# A minibinder along a strand of single-stranded DNA-binding protein

Our starting design was a minibinder that laid its first strand alongside a strand of the target, a single-stranded DNA-binding protein from Comamonadaceae.

The target sequence: MSNVLVIQRHAHLAGAVKFEFVNGRESKLAKALLTAISNQYRGSGEDREERAVAIQWTLWGKQAEHAAEYLGKGSHVNLVGRLHNNQYLDSEGREVYGVEFTVEDIDYLDSKAESEARRTRSNSAQQAASA

The starting binder: GYEEFKRELKELFKKLRKASKEEKKKIKMEIVDLMDEYFKELGEQLLAVVFDGDYILLAFVKDKDGEIEIYPSSFFDKFFNQ

Binder residues L47, V49, F51 and G53 made backbone hydrogen bonds to the target's R9, I7, L5 and N3, respectively. The binder's second helix lay over that seam, covering the target's L5, I7 and V80. It also supplied salt bridges, from K25 to the target's E104 and D105, and from D33 and D36 to the target's R9. The binder's other strands reached the target's N39, A52 and V53.

Every structure and outcome here was computed, and none was measured in an experiment. Each variant was made from the best design so far, which I'll call the template, and was compared with it.

## The paired strand and the helix above it

We began with Q45L/L47I, in the binder's first strand. Q45 had only grazed the target's H10 and N39, while L47, besides its backbone bonds, rested against the target's S38, N39 and V53. This variant was predicted to bind more loosely, and it had no reliable placement on the target. Isoleucine branches closer to the backbone than leucine and may have fitted less well, but we can't separate the two substitutions.

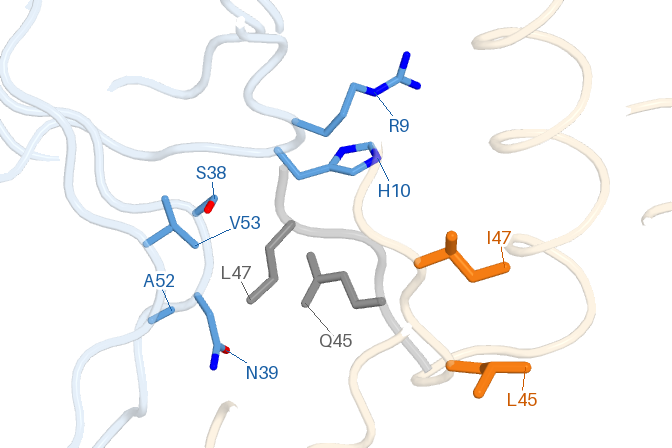
Q45L/L47I overlaid on the template's pose near the target's H10, S38, N39 and V53, with old side chains gray, new ones orange and target residues blue. In every panel, a dashed line is a polar contact in that particular model; some don't hold up in repeat predictions, and the text doesn't count them.

Next came K25N, in the second helix, where the lysine had leaned on the target's L5 and paired with its E104 and D105. With this substitution, predicted binding weakened, and the pose became uncertain. Asparagine is short and neutral, so it probably could not replace a long, positive side chain facing two acids.

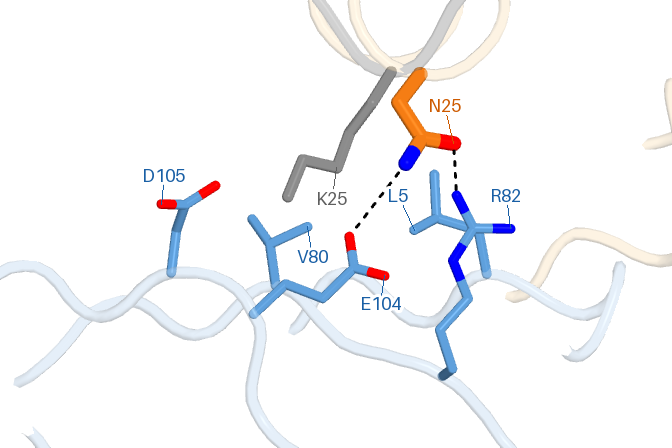
K25N beside the target's L5, E104 and D105.

K28R/V50Y changed the helix and the strand together. K28 had touched the target's L5, and V50 the target's V6. The pair was a setback for predicted binding, leaving no trustworthy pose. Arginine kept the charge, so I'd suspect the bulky tyrosine, although neither substitution was tried alone.

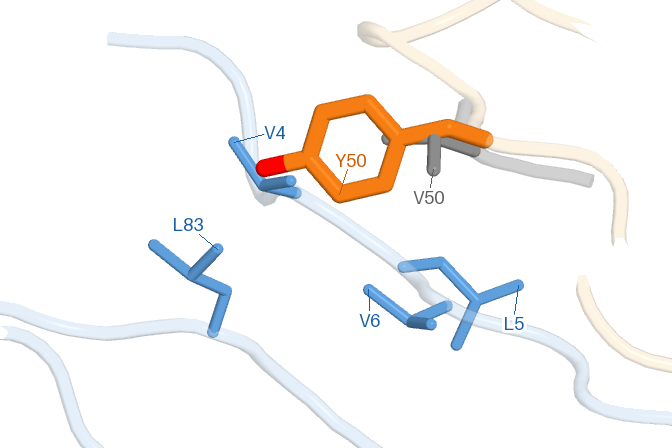
V50Y overlaid on the template's pose beside the target's V4, L5 and V6.

K25M/D52I/K62Y removed three charges. K25 had held the target's E104 and D105, D52 had brushed the target's S2 through V4, and K62 had hydrogen-bonded to the target's N39. The target was expected to be held more weakly, and no clear arrangement emerged. Methionine has roughly lysine's length without its charge, so lost salt bridges would fit both variants at position 25, though the other substitutions could also have mattered.

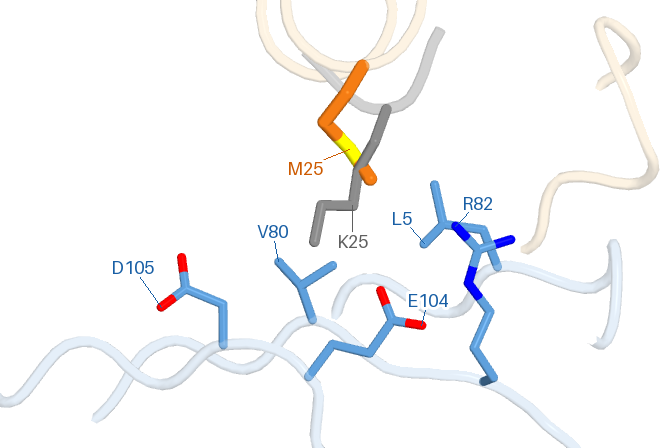
K25M near the target's L5, E104 and D105.

## The middle of the strand and its surroundings

A48V added two methyl groups midway along the paired strand, where alanine had scarcely reached the target's I7, Q8 and V53. This variant was predicted to bind far more tightly. Valine settled against the target's Q8 and V53, probably filling space that alanine had left empty, and it also suits a strand well. The gain came despite losing K25's contact with the target's L5, V32's packing against its R9 and L47's bond to its S38. This became the template.

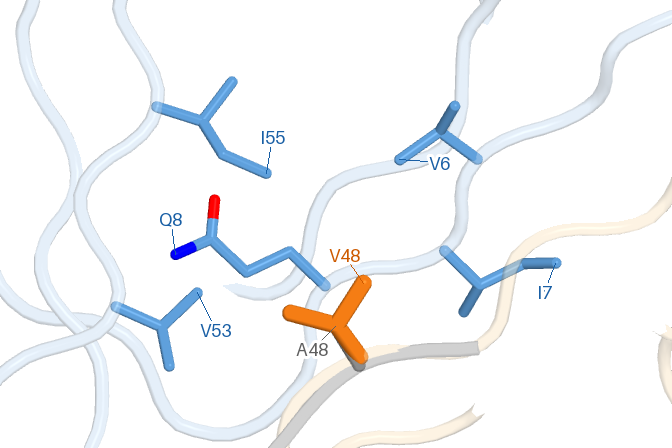
A48V among the target's I7, Q8 and V53.

Then came V48F/V49W/I68Q. V48 had sat against the target's Q8 and V53, V49 had paired with the target's I7, and I68, in the third strand, had touched the target's N39, A52 and V53. Predicted binding weakened sharply, with no dependable pose. Two large aromatic side chains may have crowded the seam, and glutamine also removed a hydrophobic surface.

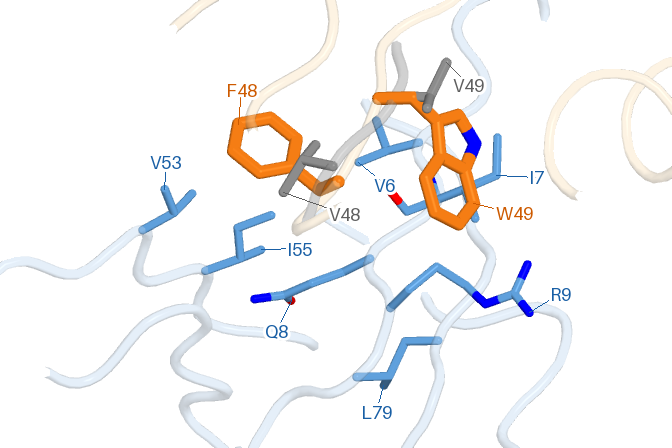
V48F/V49W overlaid on the template's pose near the target's I7, Q8 and V53.

F51N replaced a ring that had covered the target's L5 and I7, on a residue whose backbone bonded to that same L5. It was a large setback for predicted binding, and the binder could not be placed with confidence. Asparagine has the same backbone bonding groups, so the likely loss was the ring's hydrophobic cover.

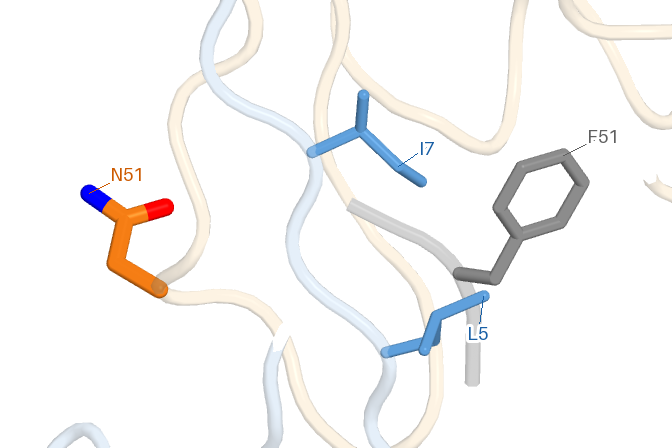
F51N overlaid on the template's pose beside the target's L5 and I7.

D36N/L47A/D52P touched three sites. D36 had formed a salt bridge with the target's R9, L47 had paired with that arginine's backbone and rested on the target's S38 and N39, and D52 had skimmed the target's N3 and V4. The target was expected to be held far more weakly, and the pose was unresolved. Lost charge, lost packing and a strand-disrupting proline were all plausible causes.

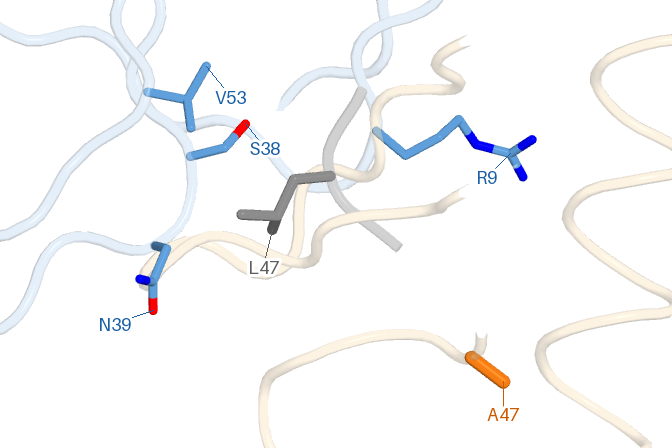
L47A overlaid on the template's pose near the target's R9, S38 and N39.

V49L lengthened a residue whose contact had been its backbone pairing with the target's I7. This variant was predicted to bind about as well as the template. Leucine kept the pairing and added side-chain contact with the same isoleucine, so there seemed to be room but little to gain. The template kept valine.

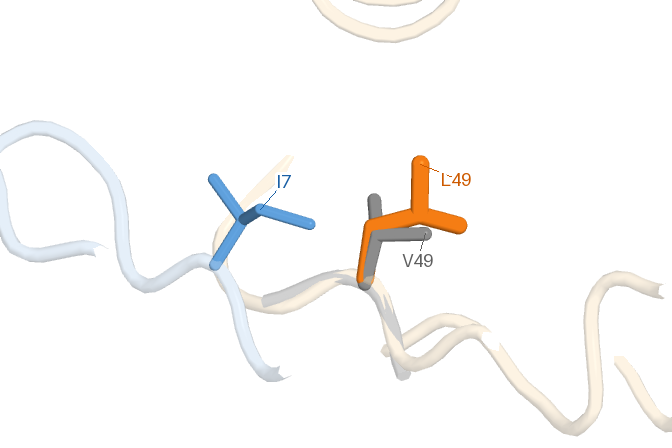
V49L beside the target's I7.

D36E/V48A lengthened the acid paired with the target's R9 and trimmed the valine touching its Q8 and V53. Together, these substitutions weakened predicted binding. Glutamate kept the salt bridge and added a hydrogen bond to the target's H10, and V32 regained contact with the target's R9. Alanine, however, hardly reached the target's I7 and Q8. Given what A48V had done alone, losing valine was the likely cause.

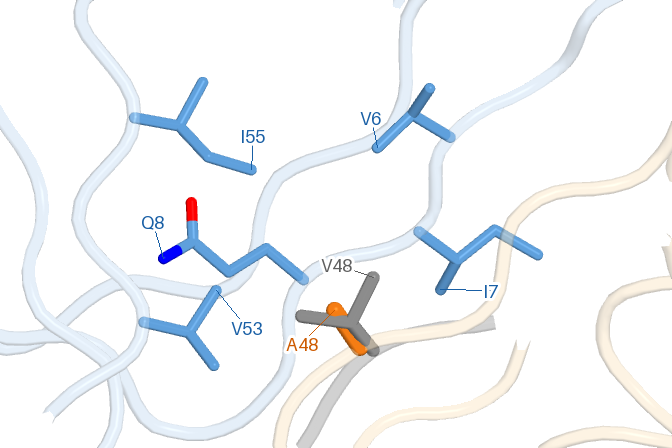
V48A near the target's I7, Q8 and V53.

V48F, now by itself, put a ring where valine had met the target's Q8 and V53. It was a major setback for predicted binding, with no credible pose. The space was probably too small for phenylalanine, which could also account for the earlier variant containing it.

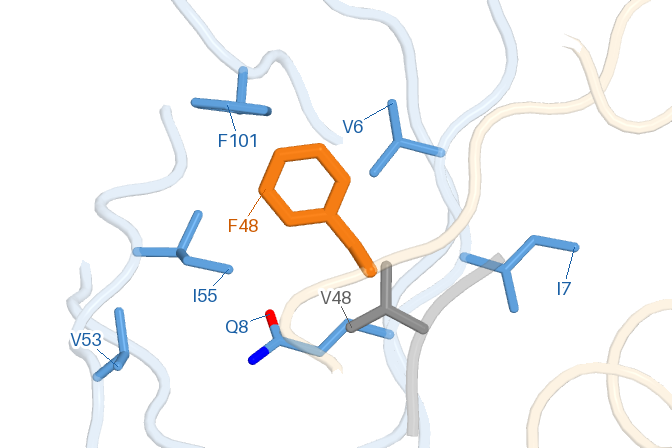
V48F among the target's Q8, V53, I55 and F101.

D33L/E67L exchanged two acids for leucines. D33, on the helix, had paired with the target's R9, and E67, on the third strand, with its R51. The target was expected to be held much more weakly, and the binder found no settled position. Leucine cannot balance an arginine's charge, but we can't tell whether one bridge or both mattered.

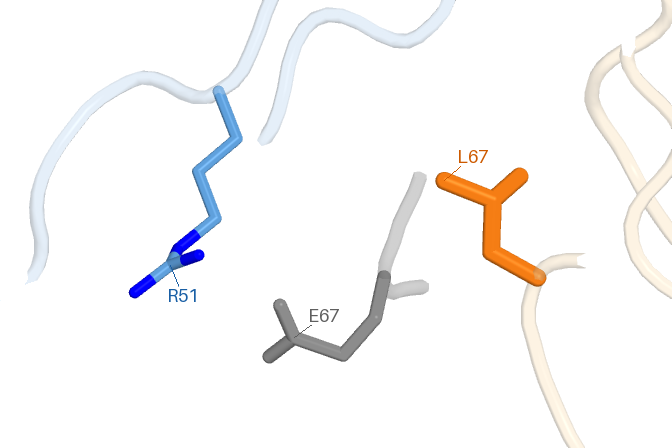
E67L overlaid on the template's pose beside the target's R51.

V48T kept the shape of the valine lying against the target's Q8 and V53, swapping one methyl for a hydroxyl. This variant was predicted to bind far more loosely. Threonine made only glancing contact with the target's V6, I7, Q8 and S38, and the binder's I68 came away from the target's A52 and V53. Taken with alanine and phenylalanine, this suggested that the site needed both valine's size and its nonpolar surface.

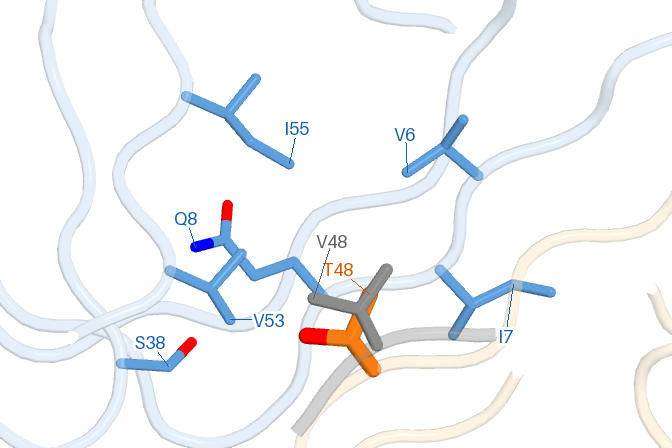
V48T near the target's V6, Q8, S38 and V53.

## The edges of the interface

K28Q/V50I altered the helix lysine touching the target's L5 and the strand valine touching its V6. With this pair, predicted binding strengthened. Both new residues kept those partners. The binder's D52 gained a hydrogen bond to the target's N3, while I68 gained contact with the target's R51 and lost its V53. Isoleucine's extra carbon may have fitted where tyrosine had been too bulky, though glutamine could equally deserve the credit. Both joined V48 in the template.

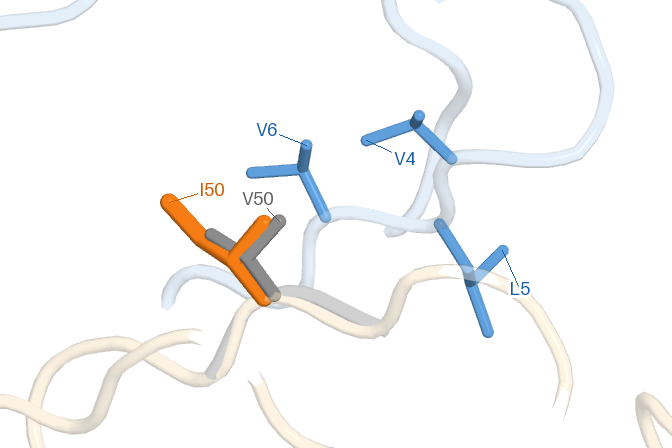
V50I beside the target's V4, L5 and V6.

D33Y/I68Y brought in two tyrosines. D33 had paired with the target's R9, and I68 had touched the target's N39, R51 and A52. This was a neutral change for predicted binding, and it wasn't carried forward. Y33 only brushed the target's R9, while Y68 lay against its N39 and E50. The bridge from D33 therefore seemed dispensable, at least in this combination, which cast some suspicion on E67L in the earlier leucine pair.

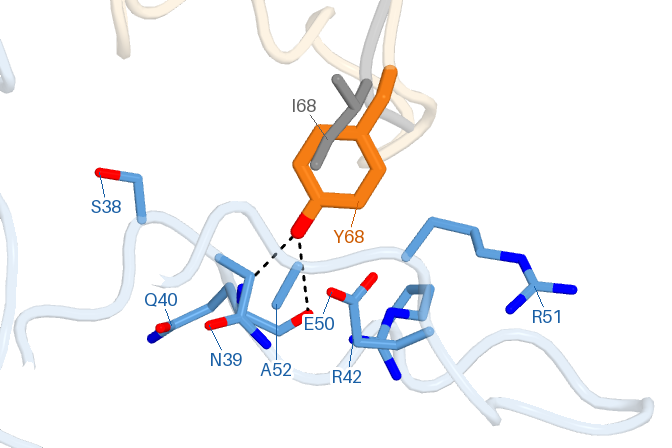
I68Y near the target's N39, E50, R51 and A52.

G66F gave a side chain to a third-strand glycine whose backbone had hydrogen-bonded to the target's N39. The target was expected to be held far more weakly, and no convincing pose remained. Glycine can adopt backbone angles that strain other residues, so phenylalanine may have distorted the chain or simply lacked room.

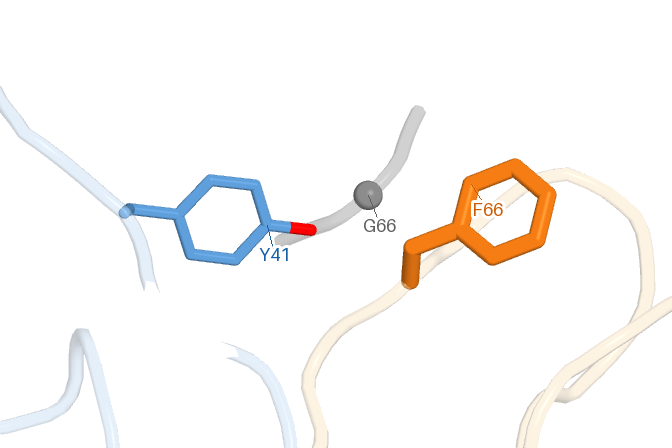
G66F overlaid on the template's pose near the target's Y41.

F39A/D52N/K62E spanned the binder. Its own F39, in the second helix, had made no lasting contact with the target. D52 had hydrogen-bonded to the target's N3, and K62 had rested against the target's N39. This variant was predicted to bind more tightly. A39 also stayed clear of the target, N52 and E62 kept the old contacts, and D36 gained a hydrogen bond to the target's H10. Such small differences don't really explain the gain or single out a substitution. All three entered the template.

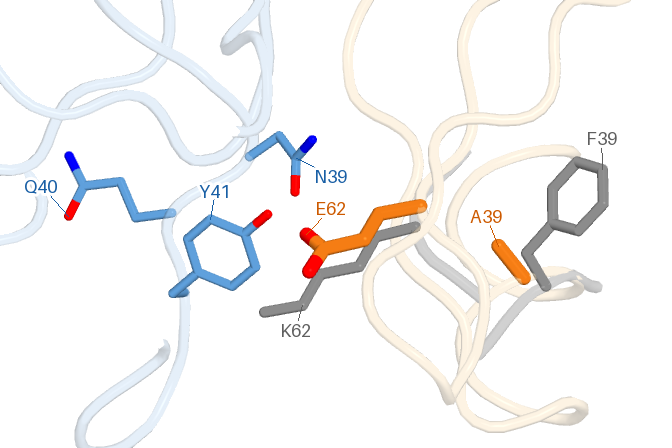
K62E and F39A, shown with the target's N39, Q40 and Y41.

Q45K put a positive charge early in the paired strand, where glutamine now lay against the target's H10. Predicted binding stayed about the same. Lysine only skimmed that histidine, and the binder's E62 and I68 lost contact with the target's N39. Those outer contacts apparently counted for little, and the template kept glutamine.

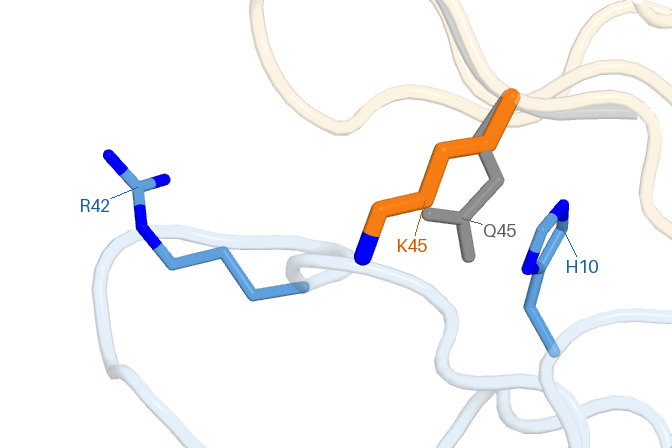
Q45K near the target's H10 and R42.

I27V/Q45K/Q82N combined that replacement of the glutamine touching the target's H10 with conservative substitutions in the second helix and at the binder's tail, where neither residue had made steady contact. The set was neutral for predicted binding and wasn't adopted. K45 again just grazed the target's H10, and V27 and N82 stayed out of the interface, which probably explains the lack of effect.

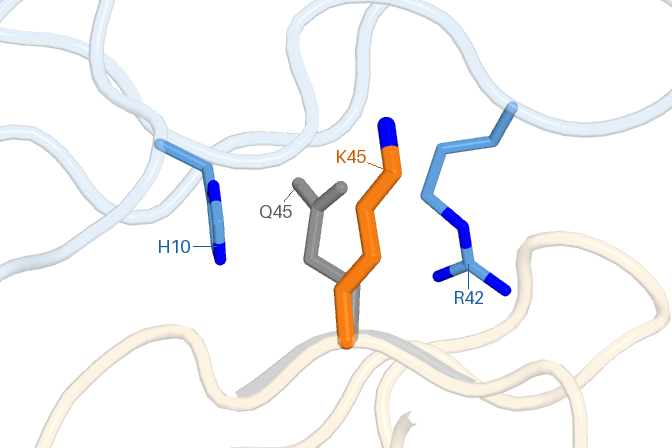
Q45K, from the triple variant, beside the target's H10 and R42.

## What this target wants from a binder

The best design carried K28Q/F39A/A48V/V50I/D52N/K62E. Its modelled interface was confident, and it was predicted to bind far better than the starting design.

Its sequence: GYEEFKRELKELFKKLRKASKEEKKKIQMEIVDLMDEYAKELGEQLLVVIFNGDYILLAFVEDKDGEIEIYPSSFFDKFFNQ

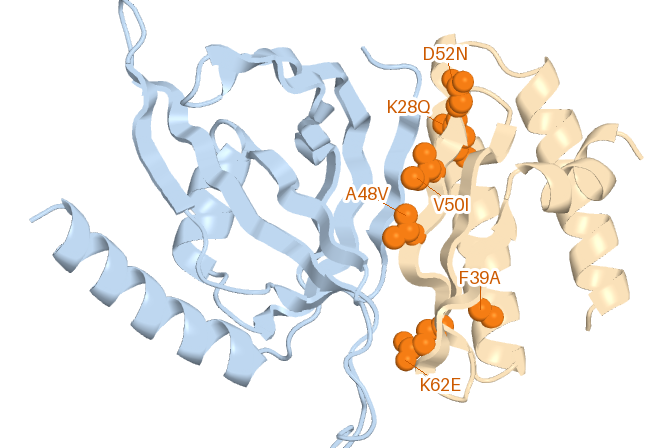
The final complex, with the target pale blue, the binder pale orange and side chains that differ from the start as orange spheres.

Above all, the predictions favored a binder strand paired with the target's N3 through R9, carrying nonpolar side chains of carefully matched size. Position 48, facing the target's Q8, gave the clearest lesson: valine did much better than a smaller, an aromatic or a polar residue. Position 51 favored phenylalanine over asparagine for covering the target's L5 and I7. Position 49 accepted valine or leucine, and the best design had leucine at 47 and isoleucine at 50, though those two positions were only varied alongside others.

Around the strand, the predictions favored lysine at 25, facing the target's E104 and D105, and glycine at 66. Acids at 36 and 67, opposite the target's R9 and R51, looked worth keeping, on less direct evidence. Positions 33, 45 and 68 allowed some latitude. The things to avoid, by these predictions, were new aromatic bulk in the middle of the paired strand, polar side chains at 48 or 51, a bulky residue at 66, and the loss of the positive charge at 25.